Interviewer: The target is an ABC transporter ATPase from Gemmatimonadota.

Its sequence: MPSVPFDTLPDDARLWVFASAEPLDGEQSARLLHEVDAFLATWAAHGDPLRAGRDWRDDRFLAVGVDQSTAGASGCSIDGLFRRLQALEPALGTSLLGGAGRVYWRDAAGRVQAAPRPDARAHAARGAWGPDSPVFDLGVTTAGEWRRRFERPARDSWHAALL

The starting minibinder: NIKIKKIIKIMEELGIEDDWIFRHLYKLLKKAKKNGFKKNKKEKKKLINALEDYKNKRKYEMPDEPELKELDKLVDELLKELKKQ

The two are predicted to dock like this:
Amino acid sequence: MPSVPFDTLPDDARLWVFASAEPLDGEQSARLLHEVDAFLATWAAHGDPLRAGRDWRDDRFLAVGVDQSTAGASGCSIDGLFRRLQALEPALGTSLLGGAGRVYWRDAAGRVQAAPRPDARAHAARGAWGPDSPVFDLGVTTAGEWRRRFERPARDSWHAALL
Amino acid sequence: NIKIKKIIKIMEELGIEDDWIFRHLYKLLKKAKKNGFKKNKKEKKKLINALEDYKNKRKYEMPDEPELKELDKLVDELLKELKKQ
Repeated sequence: MPSVPFDTLPDDARLWVFASAEPLDGEQSARLLHEVDAFLATWAAHGDPLRAGRDWRDDRFLAVGVDQSTAGASGCSIDGLFRRLQALEPALGTSLLGGAGRVYWRDAAGRVQAAPRPDARAHAARGAWGPDSPVFDLGVTTAGEWRRRFERPARDSWHAALL
Repeated sequence: NIKIKKIIKIMEELGIEDDWIFRHLYKLLKKAKKNGFKKNKKEKKKLINALEDYKNKRKYEMPDEPELKELDKLVDELLKELKKQ
């Protein structure tokens, strides 16, 4: 179980987004979320438990949020989160980190596509996605942004610069 | 603050201020340059958080970017400075 349900986090909760290179199947997803929930159950900063929750979307995107009203995440506690996800990658057989080099969009069939940034630019040039295509903004930093601005048309995102 | 100005200049010279890794930190740095942060503990904490997030993203998401080494050094120095205040 996560420390708190994600939908109880305030909109200003601090948030980190992680995006897998490949979609996870049911077994991979269950394993990821089990390990994340176990980590969040004991996650603390300077000995103070963190009020944290997670969300999982499109078999691709993990959000971890912290309501910092009682205790805020420290550099060490955040490093611990990243290290735990890094340690899972061999068992899952895919990358959970490294999303900085990838662009994510939803194609016409509704499937989430991912490509390295240069390849994503080439795909846009061929018309695979464009200004009206939903894109996924991995740079959101609050639960409120995750809820309302994570998936949006490319024209309304930093992705417009790739077109 | 001279470190804030240098960091902003480097981000703008590299053209990365709108990139998703850098965008949040850039906005907070611009706000701090404009308004200062000596009496605004909430804004100072937001900047500290963004600097720490930058370091983790660099470590785990973008480890092999030598053109960012000077930026990394300045971020580390600014973070240490802000935590001592």

Designer: All structures and binding effects here are computed estimates that experiments would have to confirm.

Interviewer: After E61F, in the binder's third helix, does binding go down?

Designer: Yes, predicted binding goes down. The glutamate lies against target L97 and G98 and hydrogen-bonds to the backbone of G99. Phenylalanine keeps L97 and reaches target A100, but gives up G98 and the hydrogen bond, while binder M62 loses its own contact with A100. The ring apparently gains too little to cover those losses, and the starting design remains the incumbent.

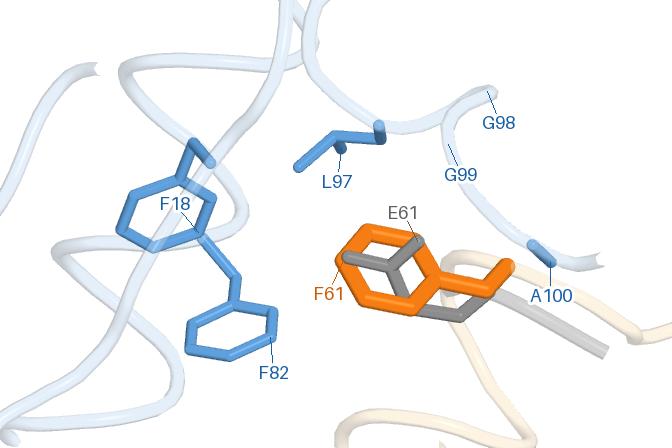
E61F near target F18, F82 and L97 to A100, with the old side chain gray, the new one orange and target residues blue. Throughout, dashed lines are the polar contacts of just the one model drawn; the description keeps to bonds found in a majority of the models.

Interviewer: Would D53S, in the same helix, make a stronger or a weaker candidate?

Designer: Weaker, the prediction suggests. The aspartate forms a salt bridge with target R14 and a hydrogen bond with W16. Serine still hydrogen-bonds to R14, but has no charge to pair with it and misses W16, which probably explains the decline. Binder M62 also slips off target A100.

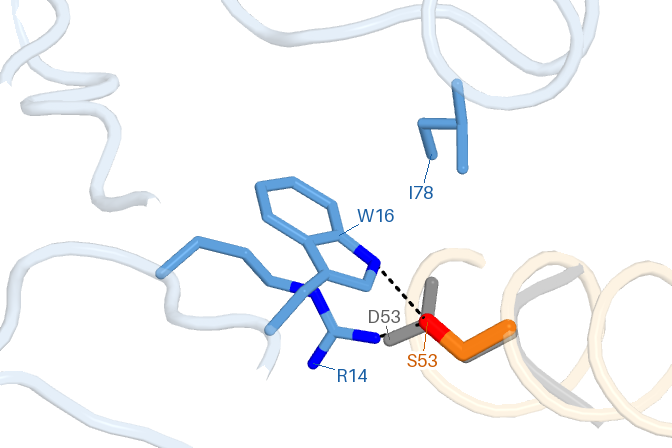
D53S beside target R14, W16 and I78.

Interviewer: Any binding penalty from E61M?

Designer: None; it's a predicted bonus, and this variant becomes the incumbent. Methionine keeps target L97 and trades G98 and the G99 hydrogen bond for F18 and F82. A flexible, nonpolar chain seems to suit that aromatic patch. The gain comes even though binder W20 loses target G99 and binder R23 loses its salt bridge with target D137.

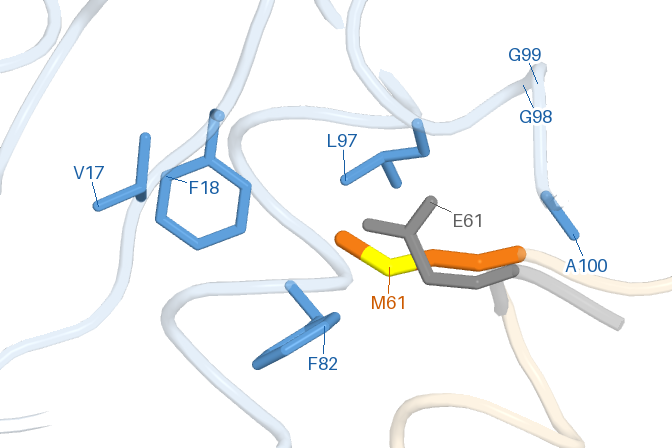
E61M with target V17, F18, F82 and L97 to A100.

Interviewer: Would L74V, in the binder's fourth helix, be a step backward?

Designer: More like standing still, as modelled, so leucine stays. Neither side chain has lasting contact with the target. Binder M61 does lose touch with target F82, at no evident cost in this variant.

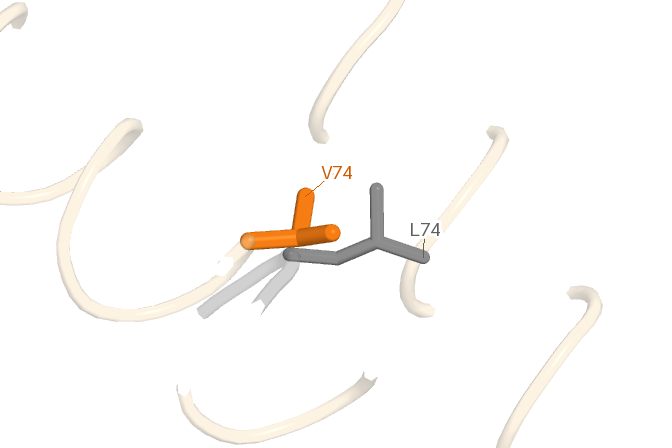
L74V, with no target residue near enough to be drawn.

Interviewer: Does I21Y, in the loop before the binder's second helix, hurt or help?

Designer: It hurts predicted binding, and the incumbent stands. Isoleucine and tyrosine both rest against target A100, so the contacts don't explain the difference.

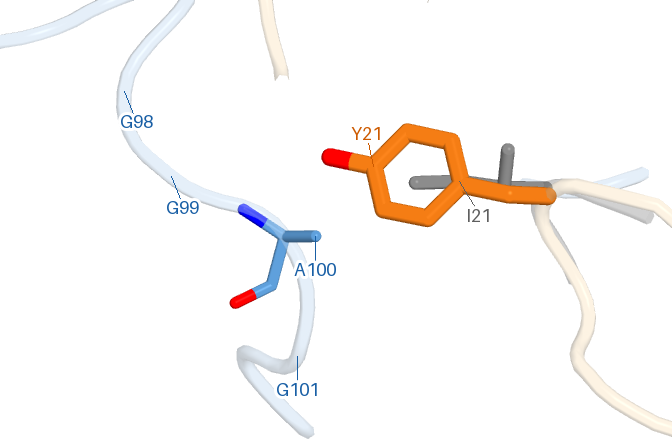
I21Y alongside target G98, G99, A100 and G101.

Interviewer: Would the H24S variant bind better or worse than the incumbent?

Designer: Worse, by the prediction. From the binder's second helix, histidine leans on target T141, whereas serine only grazes it. The smaller side chain is probably too short to supply the packing that the ring provides.

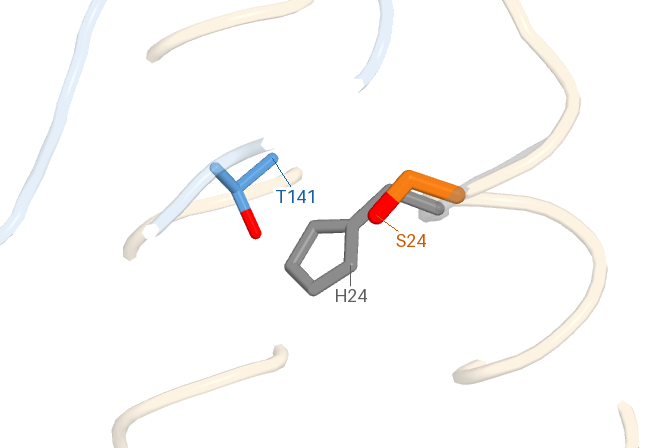
H24S next to target T141.

Interviewer: Does binding drop after M61L?

Designer: Yes, it is predicted to drop sharply, so methionine stays. Leucine holds on to target L97 but loses F18 and F82, and binder W20 comes away from target G139. Both side chains are hydrophobic and similar in size, which points to shape: branched leucine may be unable to reach where the longer, unbranched methionine does.

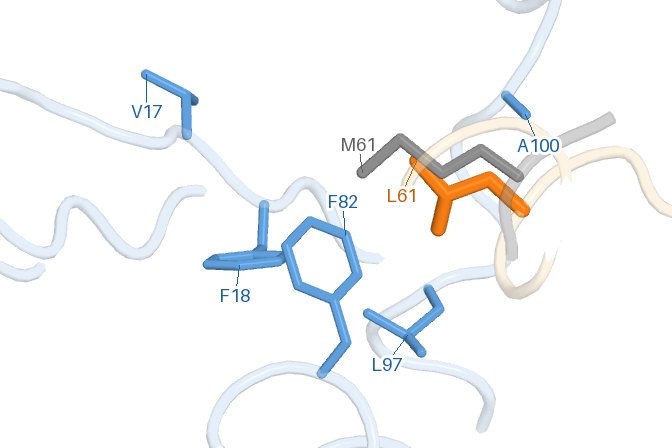
M61L among target V17, F18, F82, L97 and A100.

Interviewer: Is the candidate stronger or weaker with E52D, in the third helix?

Designer: Neither; it is computed to be about equivalent, and the edit isn't kept. Glutamate just brushes target G75, and aspartate just brushes target R14. With the charge preserved and so little contact, there seems little to gain or lose.

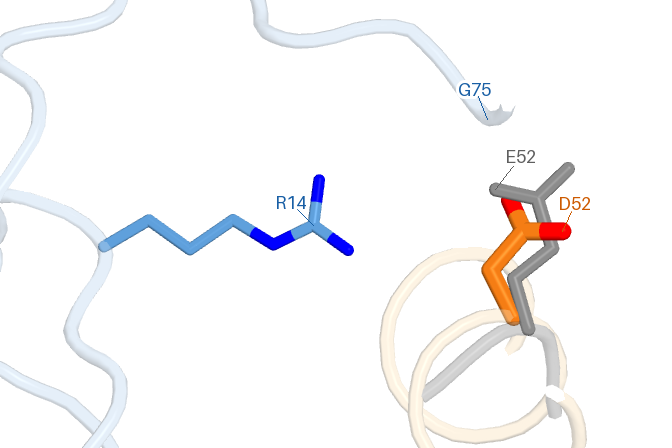
E52D with target R14 and G75.

Interviewer: Does D53F carry a binding penalty?

Designer: Yes, a large predicted penalty. This variant can't be placed reliably on the target, so its contacts are unknown. Chemically, a phenylalanine side chain can replace neither the salt bridge to target R14 nor the hydrogen bond to W16. Together with the serine result, that suggests the site prefers a small, negatively charged partner. Aspartate stays.

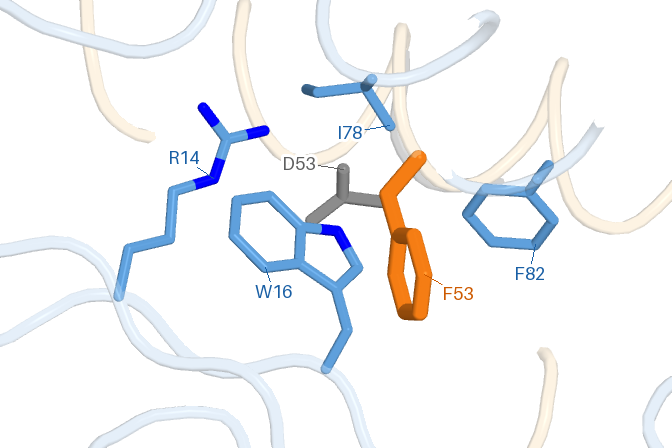
D53F near target R14, W16, I78 and F82.

Interviewer: Would N56I, also in the third helix, set the binder back?

Designer: No, it's a predicted step forward, and it joins E61M in the incumbent. Asparagine touches only target F82, while isoleucine lies against I78, D79 and F82 along a target helix. The likely benefit is that a nonpolar side chain covers the hydrophobic I78 and F82 without burying an amide that needs hydrogen-bond partners.

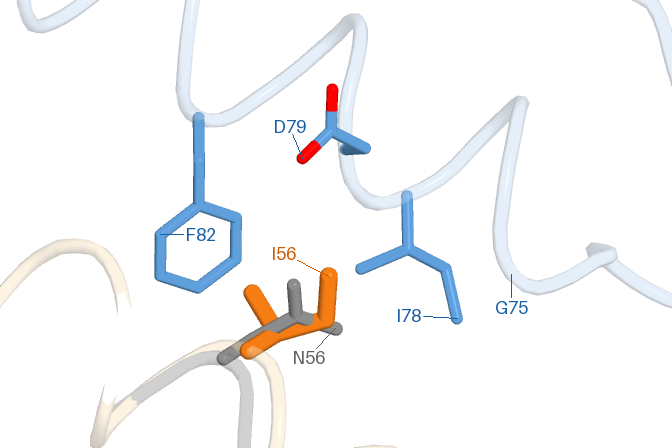
N56I beside target G75, I78, D79 and F82.

Interviewer: Take W20P, in the loop before the second helix. Does it hurt or help?

Designer: It helps, according to the prediction, and is carried forward. Tryptophan hydrogen-bonds to the backbone of target A100 and spreads over A100, L138, G139 and W158. Proline keeps only W158, but binder R23 now settles against target G139 and hydrogen-bonds to its backbone. Proline may stiffen the loop in a useful shape, or removing the bulky ring may make room for the arginine. Either way, the edited residue's own contacts would be a poor guide here.

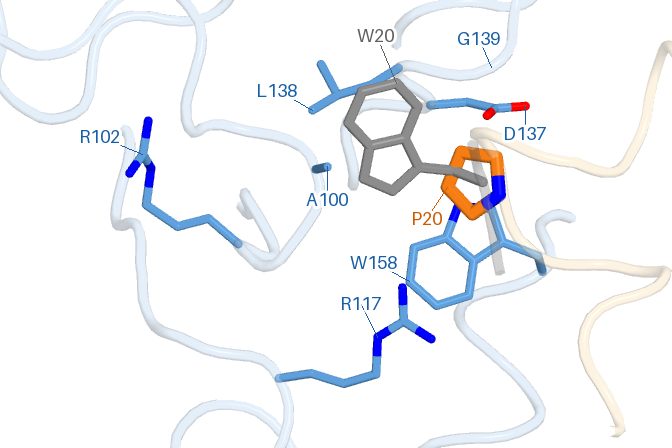
W20P with target A100, R117, D137, L138, G139 and W158.

Interviewer: Would D18N, in that same loop, bind better or worse than the new incumbent?

Designer: About the same, as modelled, so aspartate remains. Both residues only skim target W158, and the negative charge at this position appears to matter little.

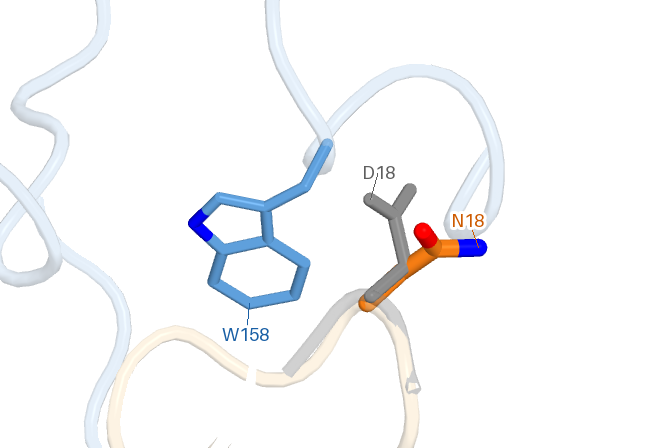
D18N near target W158.

Interviewer: After M62L, in the loop following the third helix, does binding fall?

Designer: No, it is expected to stay level, and the incumbent is unchanged. By now this methionine has no persistent contact with the target, and leucine makes only a glancing one with target A100. Neither seems to contribute much.

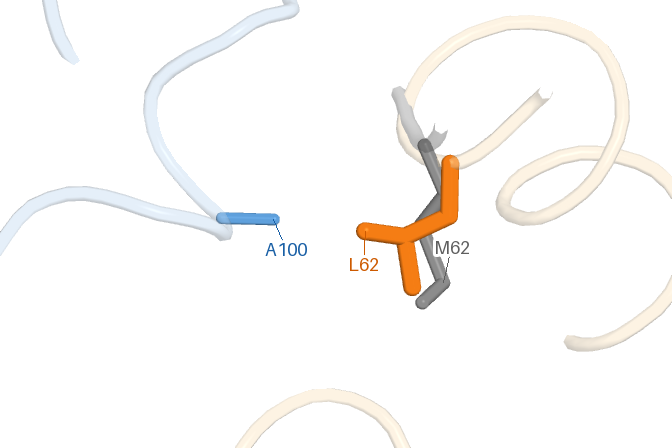
M62L next to target A100.

Interviewer: Would Y60F give a stronger or a weaker candidate?

Designer: Neither; the two look equivalent in the prediction, and tyrosine is retained. From the third helix, either ring nestles against target D79, F82, R83, Q86 and L97. Phenylalanine lacks the hydroxyl and loses the hydrogen bond to D79, so I infer that the ring's packing matters more than that bond.

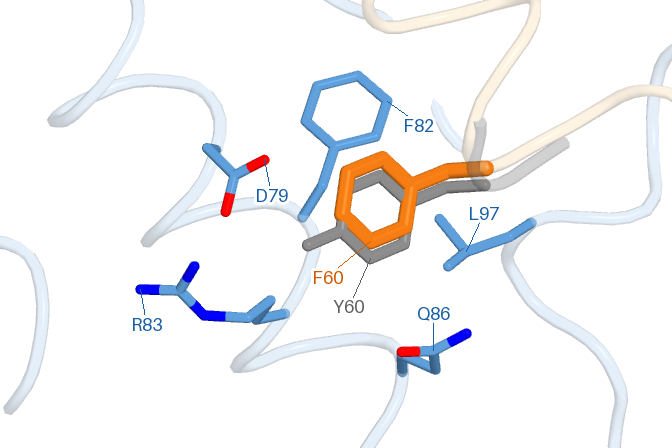
Y60F among target D79, F82, R83, Q86 and L97.

Interviewer: Is there any cost to R23H, in the second helix?

Designer: Yes, a predicted penalty, so arginine stays. In the incumbent it forms a salt bridge with target D137, lies against G139 and hydrogen-bonds to that glycine's backbone. Histidine, shorter and mostly uncharged, keeps no steady hold on the target. The arginine does sit near the like charge of target R152, but its favorable contacts appear to outweigh any repulsion.

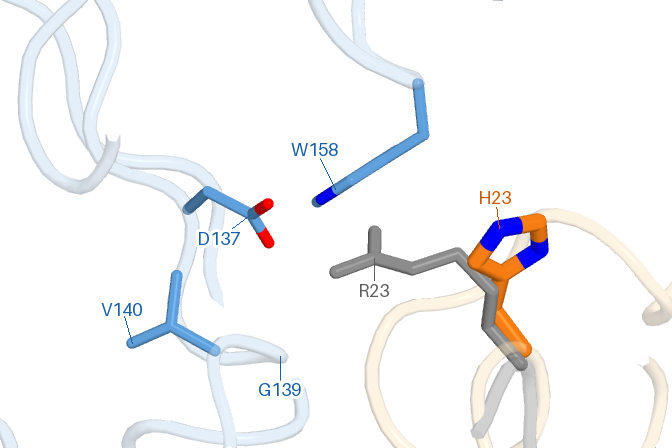
R23H with target D137, G139, V140 and W158.

Interviewer: Would M61F be a step backward?

Designer: No, predicted binding more or less stands still, and methionine is kept. Phenylalanine matches its contacts with target F18, F82 and L97 and adds A100. In the starting design, the same ring misses F18 and F82 and fares worse than glutamate. The binder now also carries N56I and W20P, and neither can be singled out as the cause. What seems to count is whether the side chain reaches the aromatic patch in its particular setting.

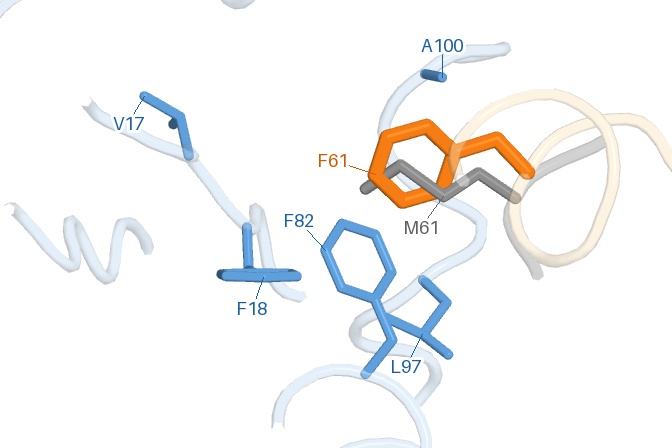
M61F among target V17, F18, F82, L97 and A100.

Interviewer: Which design comes out best overall?

Designer: W20P+N56I+E61M. It is predicted to bind far better than the starting design, and its interface is modelled with confidence.

Its sequence: NIKIKKIIKIMEELGIEDDPIFRHLYKLLKKAKKNGFKKNKKEKKKLINALEDYKIKRKYMMPDEPELKELDKLVDELLKELKKQ

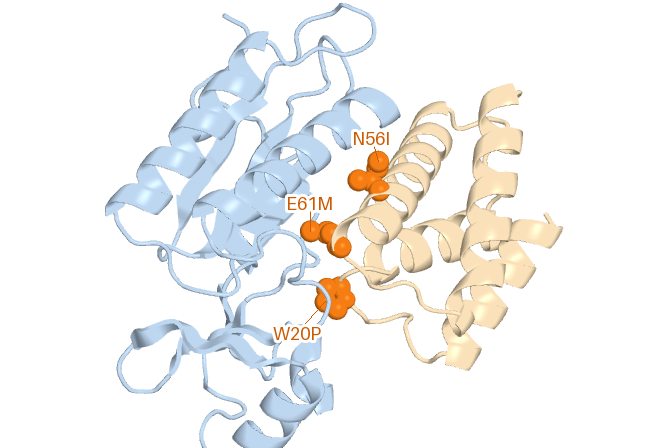
The whole W20P+N56I+E61M complex, with the target pale blue, the binder pale orange and the side chains that differ from the start as orange spheres.

Interviewer: What does this target want from a binder?

Designer: The predictions favor nonpolar packing from the binder's third helix onto target F18, I78, F82 and L97. That means isoleucine at binder position 56, an aromatic ring at 60, with or without the hydroxyl, and a side chain at 61 that reaches the target's aromatic patch. Methionine does so, and phenylalanine can in a suitable setting. Binder K57 also rests on target F82.

Around that patch, they favor well-matched polar partners: aspartate at binder 53 for target R14 and W16, and arginine at binder 23 for target D137 and the G139 backbone. Near that arginine, they prefer proline to tryptophan at 20, against target W158, with binder I21 on target A100 and binder H24 on target T141. The modelled interface also pairs binder D19, N49 and K59 with target R117, R14 and D79 respectively, though no variant tests their worth.

The largest predicted losses come from phenylalanine at binder 53 and leucine at 61. Serine at 24 or 53, tyrosine at 21 and histidine at 23 are also disfavored, while conservative edits at 18, 52, 62 and 74, which have little or no contact with the target, leave predicted binding about where it is.